# Antibody Fv variants against ribosomal protein bL17

Target, bacterial large ribosomal subunit protein bL17: MRHSKKRNKLSRTASHRESLLSNLSKQLIEHERIKTSQAKAKAVKPEVEQLITLAKRGDLHARRQALATLHNDKFIVHKLFDEVAPRYATRPGGYTRIIKLGPRRSDSTEMVYLELV

Starting Fv (heavy chain H: and light chain L:, each numbered sequentially): VH: QVQLVQSGAEVKKPGASVKVSCKASGYNFTGMYMNWVRQAPRQGLEWMGMINPYNGDTRYAQKFKDRVTMTRDTSTSTVYMELSSLRSEDTAVYYCARGGSFDTYWTSGYWGQGTLVTVSS VL: DIVMTQTPLSLSVTPGQPASISCRSSESLLNSDGFTLLYWYLHKPGQPPQLLIYLVSKRRSGVPDRFSGSGSGTDFTLKISRVEAEDVGVYYCMQTLKAPFTFGGGTKVEIK

Predicted starting complex, target first:
Amino acid sequence: MRHSKKRNKLSRTASHRESLLSNLSKQLIEHERIKTSQAKAKAVKPEVEQLITLAKRGDLHARRQALATLHNDKFIVHKLFDEVAPRYATRPGGYTRIIKLGPRRSDSTEMVYLELV
Amino acid sequence: QVQLVQSGAEVKKPGASVKVSCKASGYNFTGMYMNWVRQAPRQGLEWMGMINPYNGDTRYAQKFKDRVTMTRDTSTSTVYMELSSLRSEDTAVYYCARGGSFDTYWTSGYWGQGTLVTVSS
Amino acid sequence: DIVMTQTPLSLSVTPGQPASISCRSSESLLNSDGFTLLYWYLHKPGQPPQLLIYLVSKRRSGVPDRFSGSGSGTDFTLKISRVEAEDVGVYYCMQTLKAPFTFGGGTKVEIK
């Protein structure tokens, strides 16, 4: 029985999704606007907003959690805590918005900008 | 928004001391180093030292080690820099500047407005 | 102490023309995490220093893309592709690899 192969495929798929969301989160934090599919934007939006809420706390535990979530990317965590989060100190939520661009010509995928507010 | 607001200009005589304050707001005061940097007239920028506001630990440039004391008050989110035995060459604008987190030594872009200290007889 | 040497000491630039500022450190600024701890500041009269570039080449948010940083090891360059009147001031490189943190001597940029 090939239980380990099926389990490895499912684990690889979950790891691939986590890596995709982490990479999109990093790109949004770094560039502050990204062009992506509507599906990817909707998936990553809550993740990035949770990271910004975390960074607004600013304590050591918040920093450790952000590092873990962002796979120890010290540059992105520094930008998140130093530049991004302070903009939203008085804002309780809603740090990102999705701007619809319409379907992509090649495959009709709904495209959007995902940007920091 | 991050703000660092410093105390006002001071005029001192040689041999006196000066204590400059820097009040922080808009971020977690104890999560980042605070640096002190000065600039004498027609000269470059000079780092004096830094303080960890969480525990009060300090690190001073050797040039100032015997004359500088940096402290903080976590209840008011304020750091202080005291420079003793003032000389005329201590005439400068003194800045507080937020550093990075405790594990990176990275600097940030947030500086106080500067405090002019004039030492004259 | 890590010595930071900037050249030139001053530049007089026609508006719209490029400018280039060199910074050399007395030892490598690469840390154990693979980051090079080199920064560029602009100090305008009457204002505190303004961080332009961190970690050699990363522009701070809000800094125009006409500013770019490059370099590695001990040799670093700040370039302004088209100098504007608002770019006037004194530019400093800075290192934070080792305390005491040290600045270059500054490069004054003026419009001629």

All structures and effects described here were computed by a structure prediction model, and binding was never measured.

## CDR-H3 beside target His78 and Asp82

The first variant carried H:Gly109Glu, at a CDR-H3 glycine that only grazed target Asp82. It ranked worse than the starting design, which remained the reference. The model could not place this variant reliably, but a new carboxylate so near Asp82 may have been repelled.

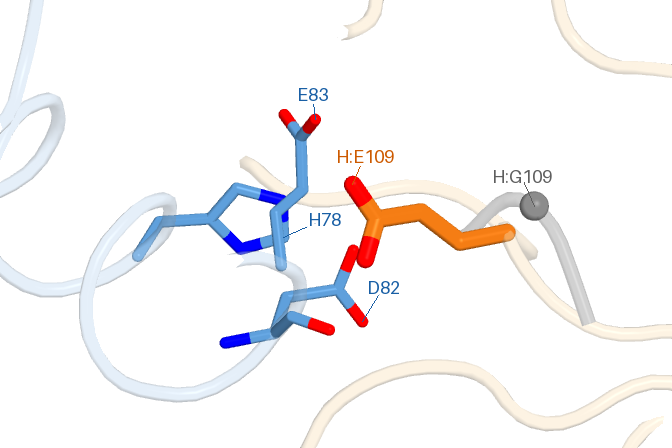
H:Gly109Glu is overlaid on the reference pose, with the old residue in gray, the new one in orange and target His78, Asp82 and Glu83 in blue. Throughout, dashed lines are the polar contacts of just the one model drawn; the text goes by what most predictions agree on, which may be fewer bonds.

H:Thr107Pro replaced a threonine in the same loop that made marginal contact with target His78. The variant came out far ahead in the prediction and became the reference. Proline merely brushed His78 and Asp82, so its contacts did not explain the gain. Its ring restricts the backbone and may have held the loop in a suitable shape.

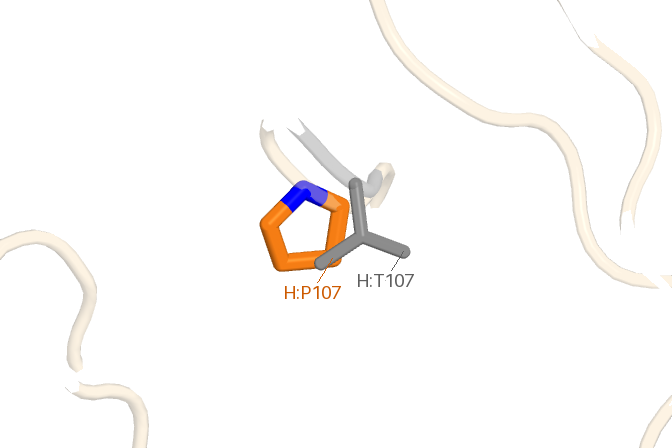
H:Thr107Pro is shown with no target residue near enough to be drawn.

At the base of CDR-H3, H:Arg98His changed an arginine that formed a salt bridge with target Asp82 and hydrogen-bonded to its backbone. The change was computed to be unfavorable. Histidine scarcely reached Asp82, probably because it is shorter and mostly uncharged. New contacts elsewhere, including H:Phe102 against target Leu60, apparently did not compensate.

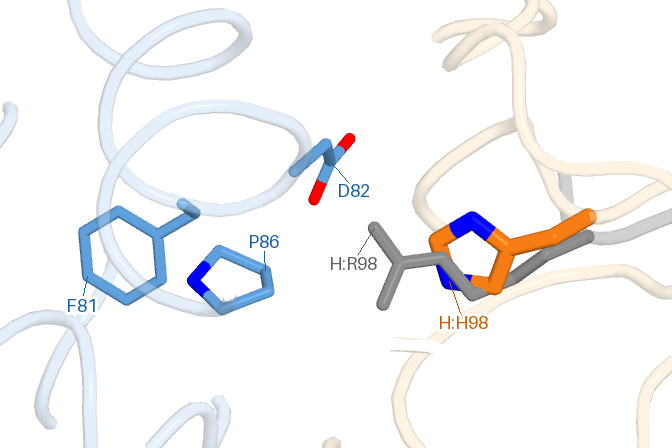
H:Arg98His is shown with target Phe81, Asp82 and Pro86.

H:Gly100Arg/H:Tyr110Ala altered two CDR-H3 residues that touched the target lightly, the glycine at His78 and the tyrosine at Asp82, Glu83 and Pro86. The pair ranked far worse than the reference and gave no dependable pose. Crowding by arginine or loss of the aromatic ring could have been responsible, but their effects were not separated.

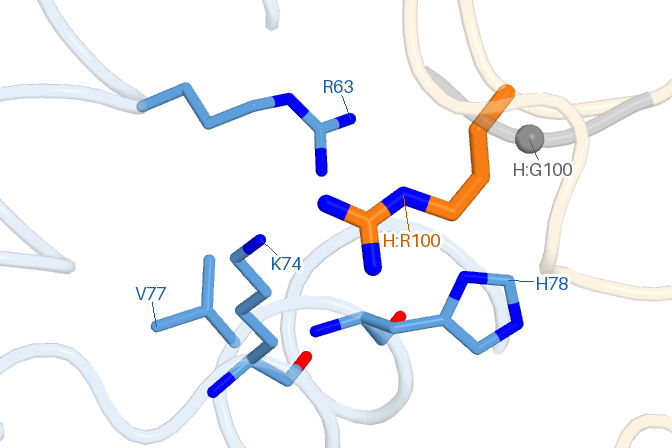
H:Gly100Arg is overlaid on the reference pose beside target Arg63, Lys74, Val77 and His78.

## The light-chain contacts and neighboring CDR-H3

In CDR-L1, L:Asp33Asn replaced an aspartate that formed a salt bridge with target Lys74. This was predicted to diminish binding sharply. Asparagine kept only a faint contact with the lysine. Because the old and new side chains are almost the same size, the lost negative charge was the likely cause.

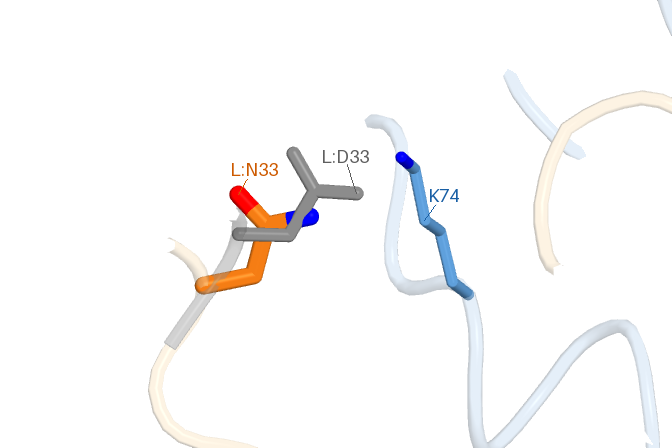
L:Asp33Asn is shown with target Lys74.

L:Arg60Asn changed a CDR-L2 arginine that lay against target Glu83 and paired with its charge. The variant underperformed by a wide margin in silico, and its placement was uncertain. A short, neutral amide presumably supplied neither the reach nor the attraction of arginine.

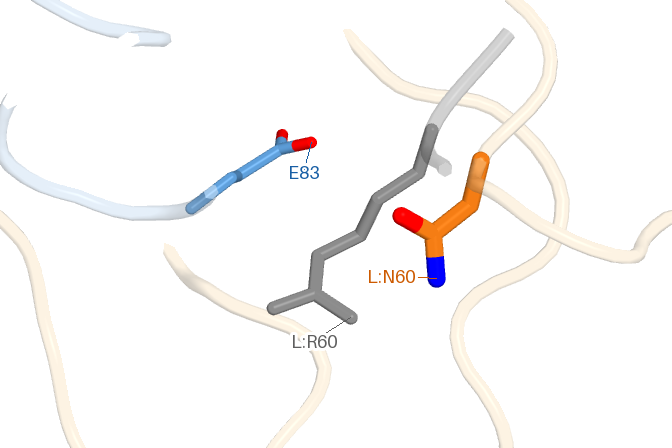
L:Arg60Asn is shown with target Glu83.

H:Pro107Leu/L:Lys58Val involved both chains. The proline had skimmed target His78 and Asp82, while the CDR-L2 lysine had formed a salt bridge with target Glu30 and rested on Phe75. The variant came out far behind in the prediction, with no trustworthy pose. A looser CDR-H3, the loss of the lysine's contacts, or both may have contributed.

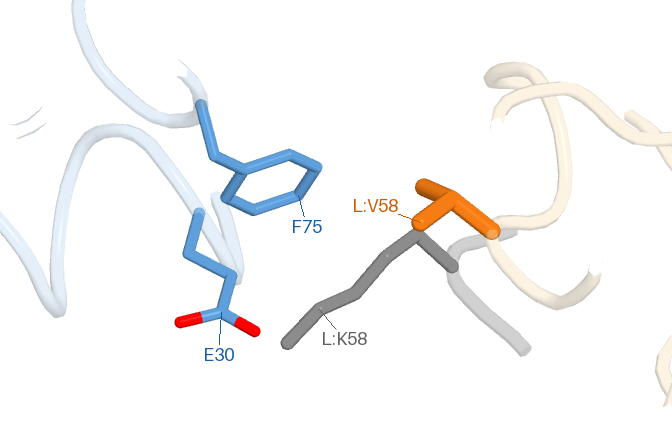
L:Lys58Val is shown with target Glu30 and Phe75.

L:Lys58Arg exchanged that same lysine, with its contacts to target Glu30 and Phe75, for another long, basic residue. The variant ranked about level with the reference, and lysine was retained. Arginine still lay against Phe75 but lost the salt bridge, suggesting that this particular ion pair mattered little.

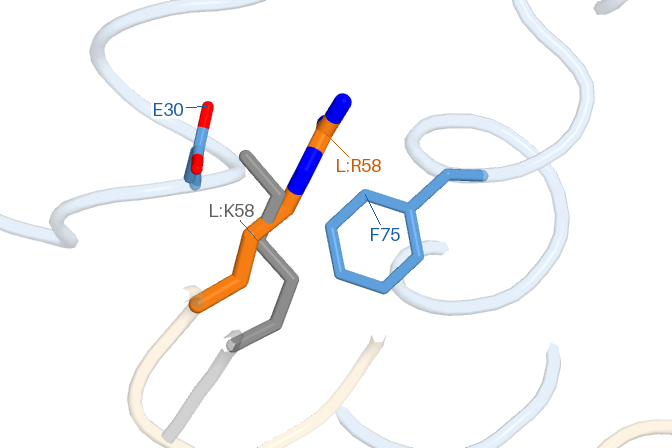
L:Lys58Arg is shown with target Glu30 and Phe75.

Back in CDR-H3, H:Gly99Leu added a side chain where glycine had only a glancing contact with target Asp82. It was computed to be strongly unfavorable, and the model settled on no reliable arrangement. The loop may have lacked room for leucine or needed backbone angles that glycine adopts most easily.

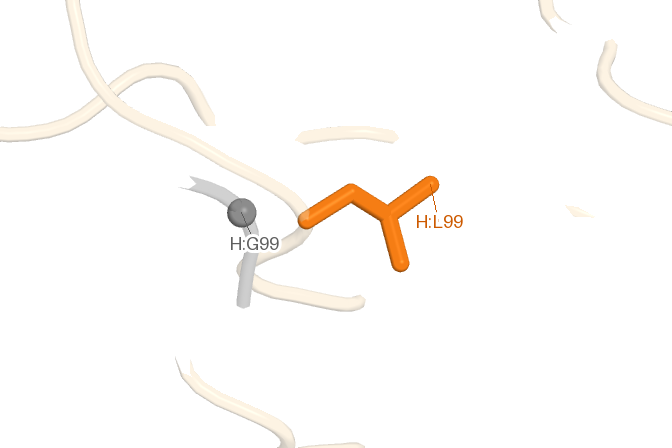
H:Gly99Leu is shown with no target residue within drawing range.

L:Arg60Lys substituted lysine for the arginine that was packed and ion-paired with target Glu83. The variant ranked worse, though the setback was smaller than with asparagine. Lysine hardly touched Glu83, which suggested that arginine's length and broad guanidinium group mattered in addition to its charge.

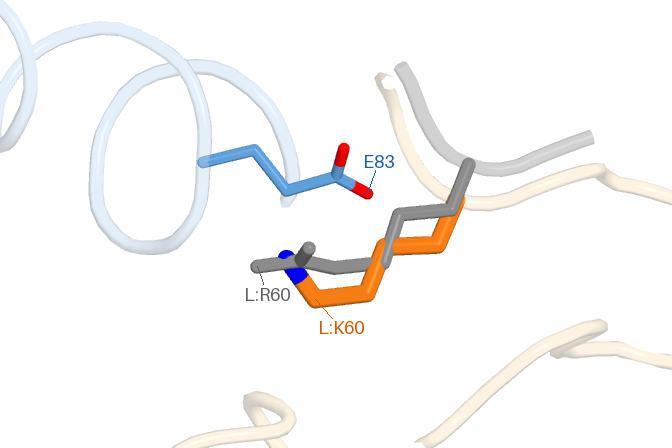
L:Arg60Lys is shown with target Glu83.

The framework change L:Tyr54Met replaced a tyrosine that sat against target Phe75, His78 and Glu83 and hydrogen-bonded to Glu83. It was predicted to boost binding, and the variant became the reference. Methionine kept only the packing with His78, while L:Arg60 gained a salt bridge to target Asp82. The flexible side chain may have let its neighbors settle differently, offsetting the lost contacts.

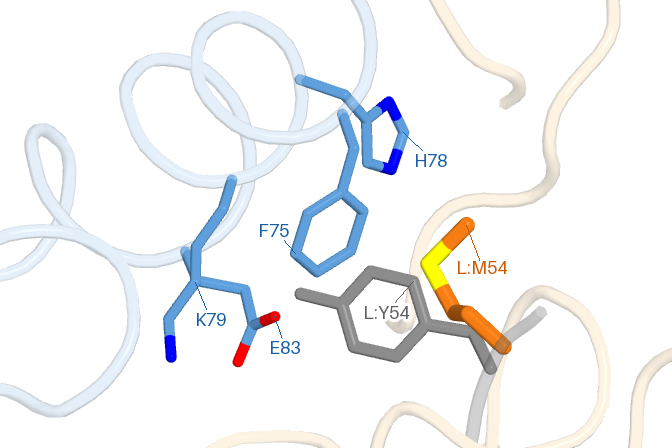
L:Tyr54Met is shown with target Phe75, His78, Lys79 and Glu83.

## Packing around target Phe75 and Phe81

H:Trp106Gln changed the CDR-H3 tryptophan that lay across Lys74, Phe75 and His78 on a target helix. The variant fell far behind the reference in the prediction and could not be positioned with confidence. A smaller, polar glutamine probably could not cover the surface spanned by the indole ring.

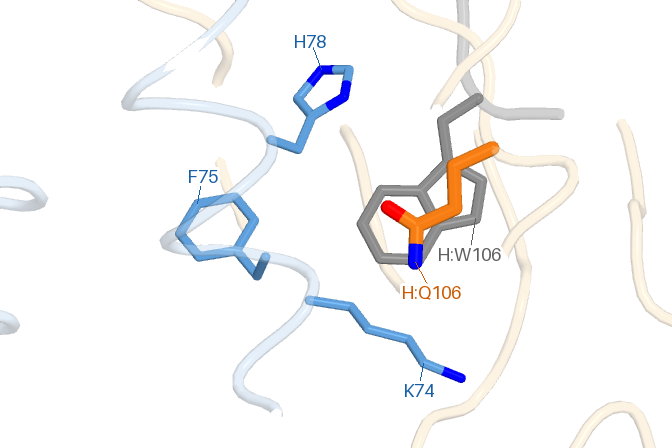
H:Trp106Gln is shown with target Lys74, Phe75 and His78.

H:Met32Phe/L:Met54Tyr replaced a CDR-H1 methionine that grazed target Arg63 and Phe81, along with the framework methionine resting on target His78. The pair outperformed the reference in silico and was carried forward. H:Phe32 packed against Phe81, and L:Tyr54 recovered its earlier contacts. Nearby, H:Ser101 gained packing with Phe81 and a backbone hydrogen bond to Arg63, while H:Pro107 and H:Ser108 lost hydrogen bonds to the target.

This variant differed from the earlier, lower-ranked H:Thr107Pro reference only by H:Met32Phe. Phenylalanine was therefore favorable in that modelled background, plausibly through aromatic packing. Whether restoring the tyrosine helped remained unknown.

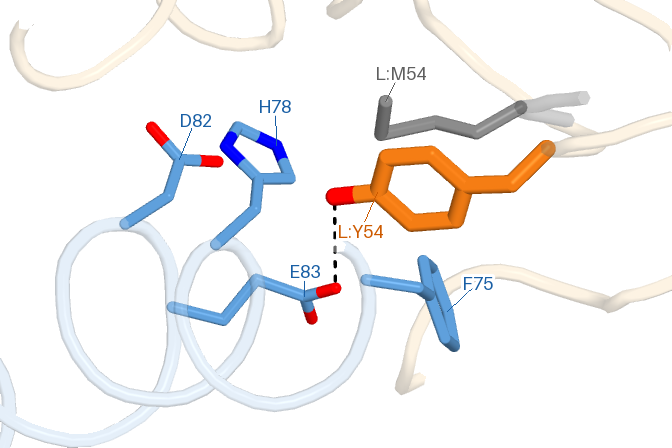
L:Met54Tyr is shown with target Phe75, His78, Asp82 and Glu83.

H:Gly99Arg/H:Trp106Ser changed both the glycine bordering target Asp82 and the tryptophan covering target Lys74, Phe75 and His78. Together they were predicted to diminish binding greatly, and no clear pose emerged. This agreed with the single changes at both positions, although neither could be assigned the loss alone.

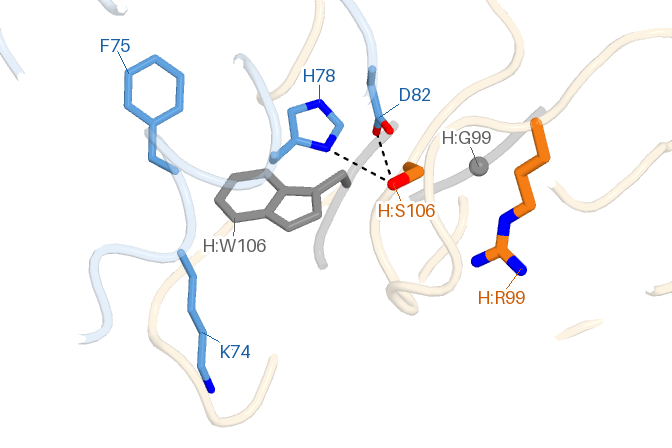
H:Gly99Arg/H:Trp106Ser is shown with target Lys74, Phe75, His78 and Asp82.

H:Phe32Leu/L:Arg60Asn replaced the phenylalanine against target Phe81 and the arginine against target Glu83. The variant ranked far worse, and its contacts could not be established. L:Arg60Asn had already caused a large predicted loss alone, so the result said little about leucine.

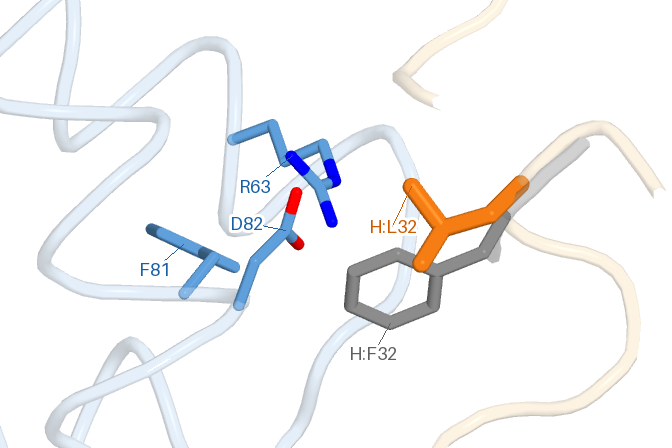
H:Phe32Leu is shown with target Arg63, Phe81 and Asp82.

## The interface as a whole

The best-ranked design carried H:Met32Phe/H:Thr107Pro relative to the start. It came out far ahead of the starting Fv in the prediction, with a confidently modelled interface.

Its sequence was: VH: QVQLVQSGAEVKKPGASVKVSCKASGYNFTGFYMNWVRQAPRQGLEWMGMINPYNGDTRYAQKFKDRVTMTRDTSTSTVYMELSSLRSEDTAVYYCARGGSFDTYWPSGYWGQGTLVTVSS VL: DIVMTQTPLSLSVTPGQPASISCRSSESLLNSDGFTLLYWYLHKPGQPPQLLIYLVSKRRSGVPDRFSGSGSGTDFTLKISRVEAEDVGVYYCMQTLKAPFTFGGGTKVEIK

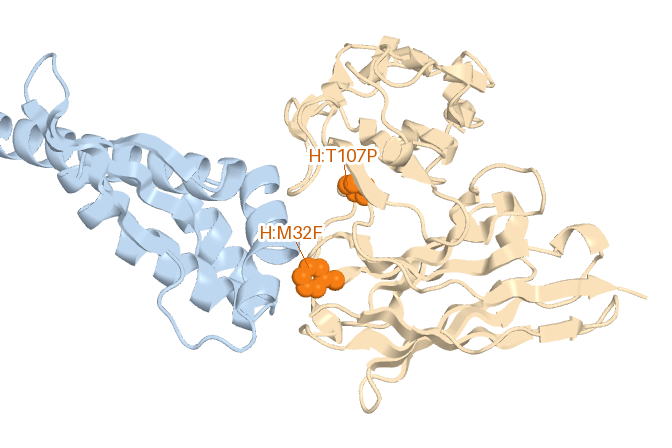
The whole complex is shown with the target in pale blue, the binder in pale orange and the side chains changed by H:Met32Phe/H:Thr107Pro as orange spheres.

The predictions favored aromatic side chains against the target's helical surface, with H:Trp106 across Lys74, Phe75 and His78, and H:Phe32 on Phe81. They also favored specific charged partners: L:Asp33 for target Lys74, H:Arg98 for target Asp82 and L:Arg60 beside target Glu83. Within CDR-H3 they preferred H:Pro107, H:Gly99 and H:Gly109, possibly for loop shape and fit, since these residues made little contact.

There was more latitude at L:Lys58, which tolerated arginine, and at L:Tyr54, where methionine ranked better in the one direct comparison. The changes to avoid, according to the model, were neutralizing or shortening the key charged residues, trading the tryptophan for a smaller polar side chain, and adding bulk or negative charge at the glycines beside target Asp82.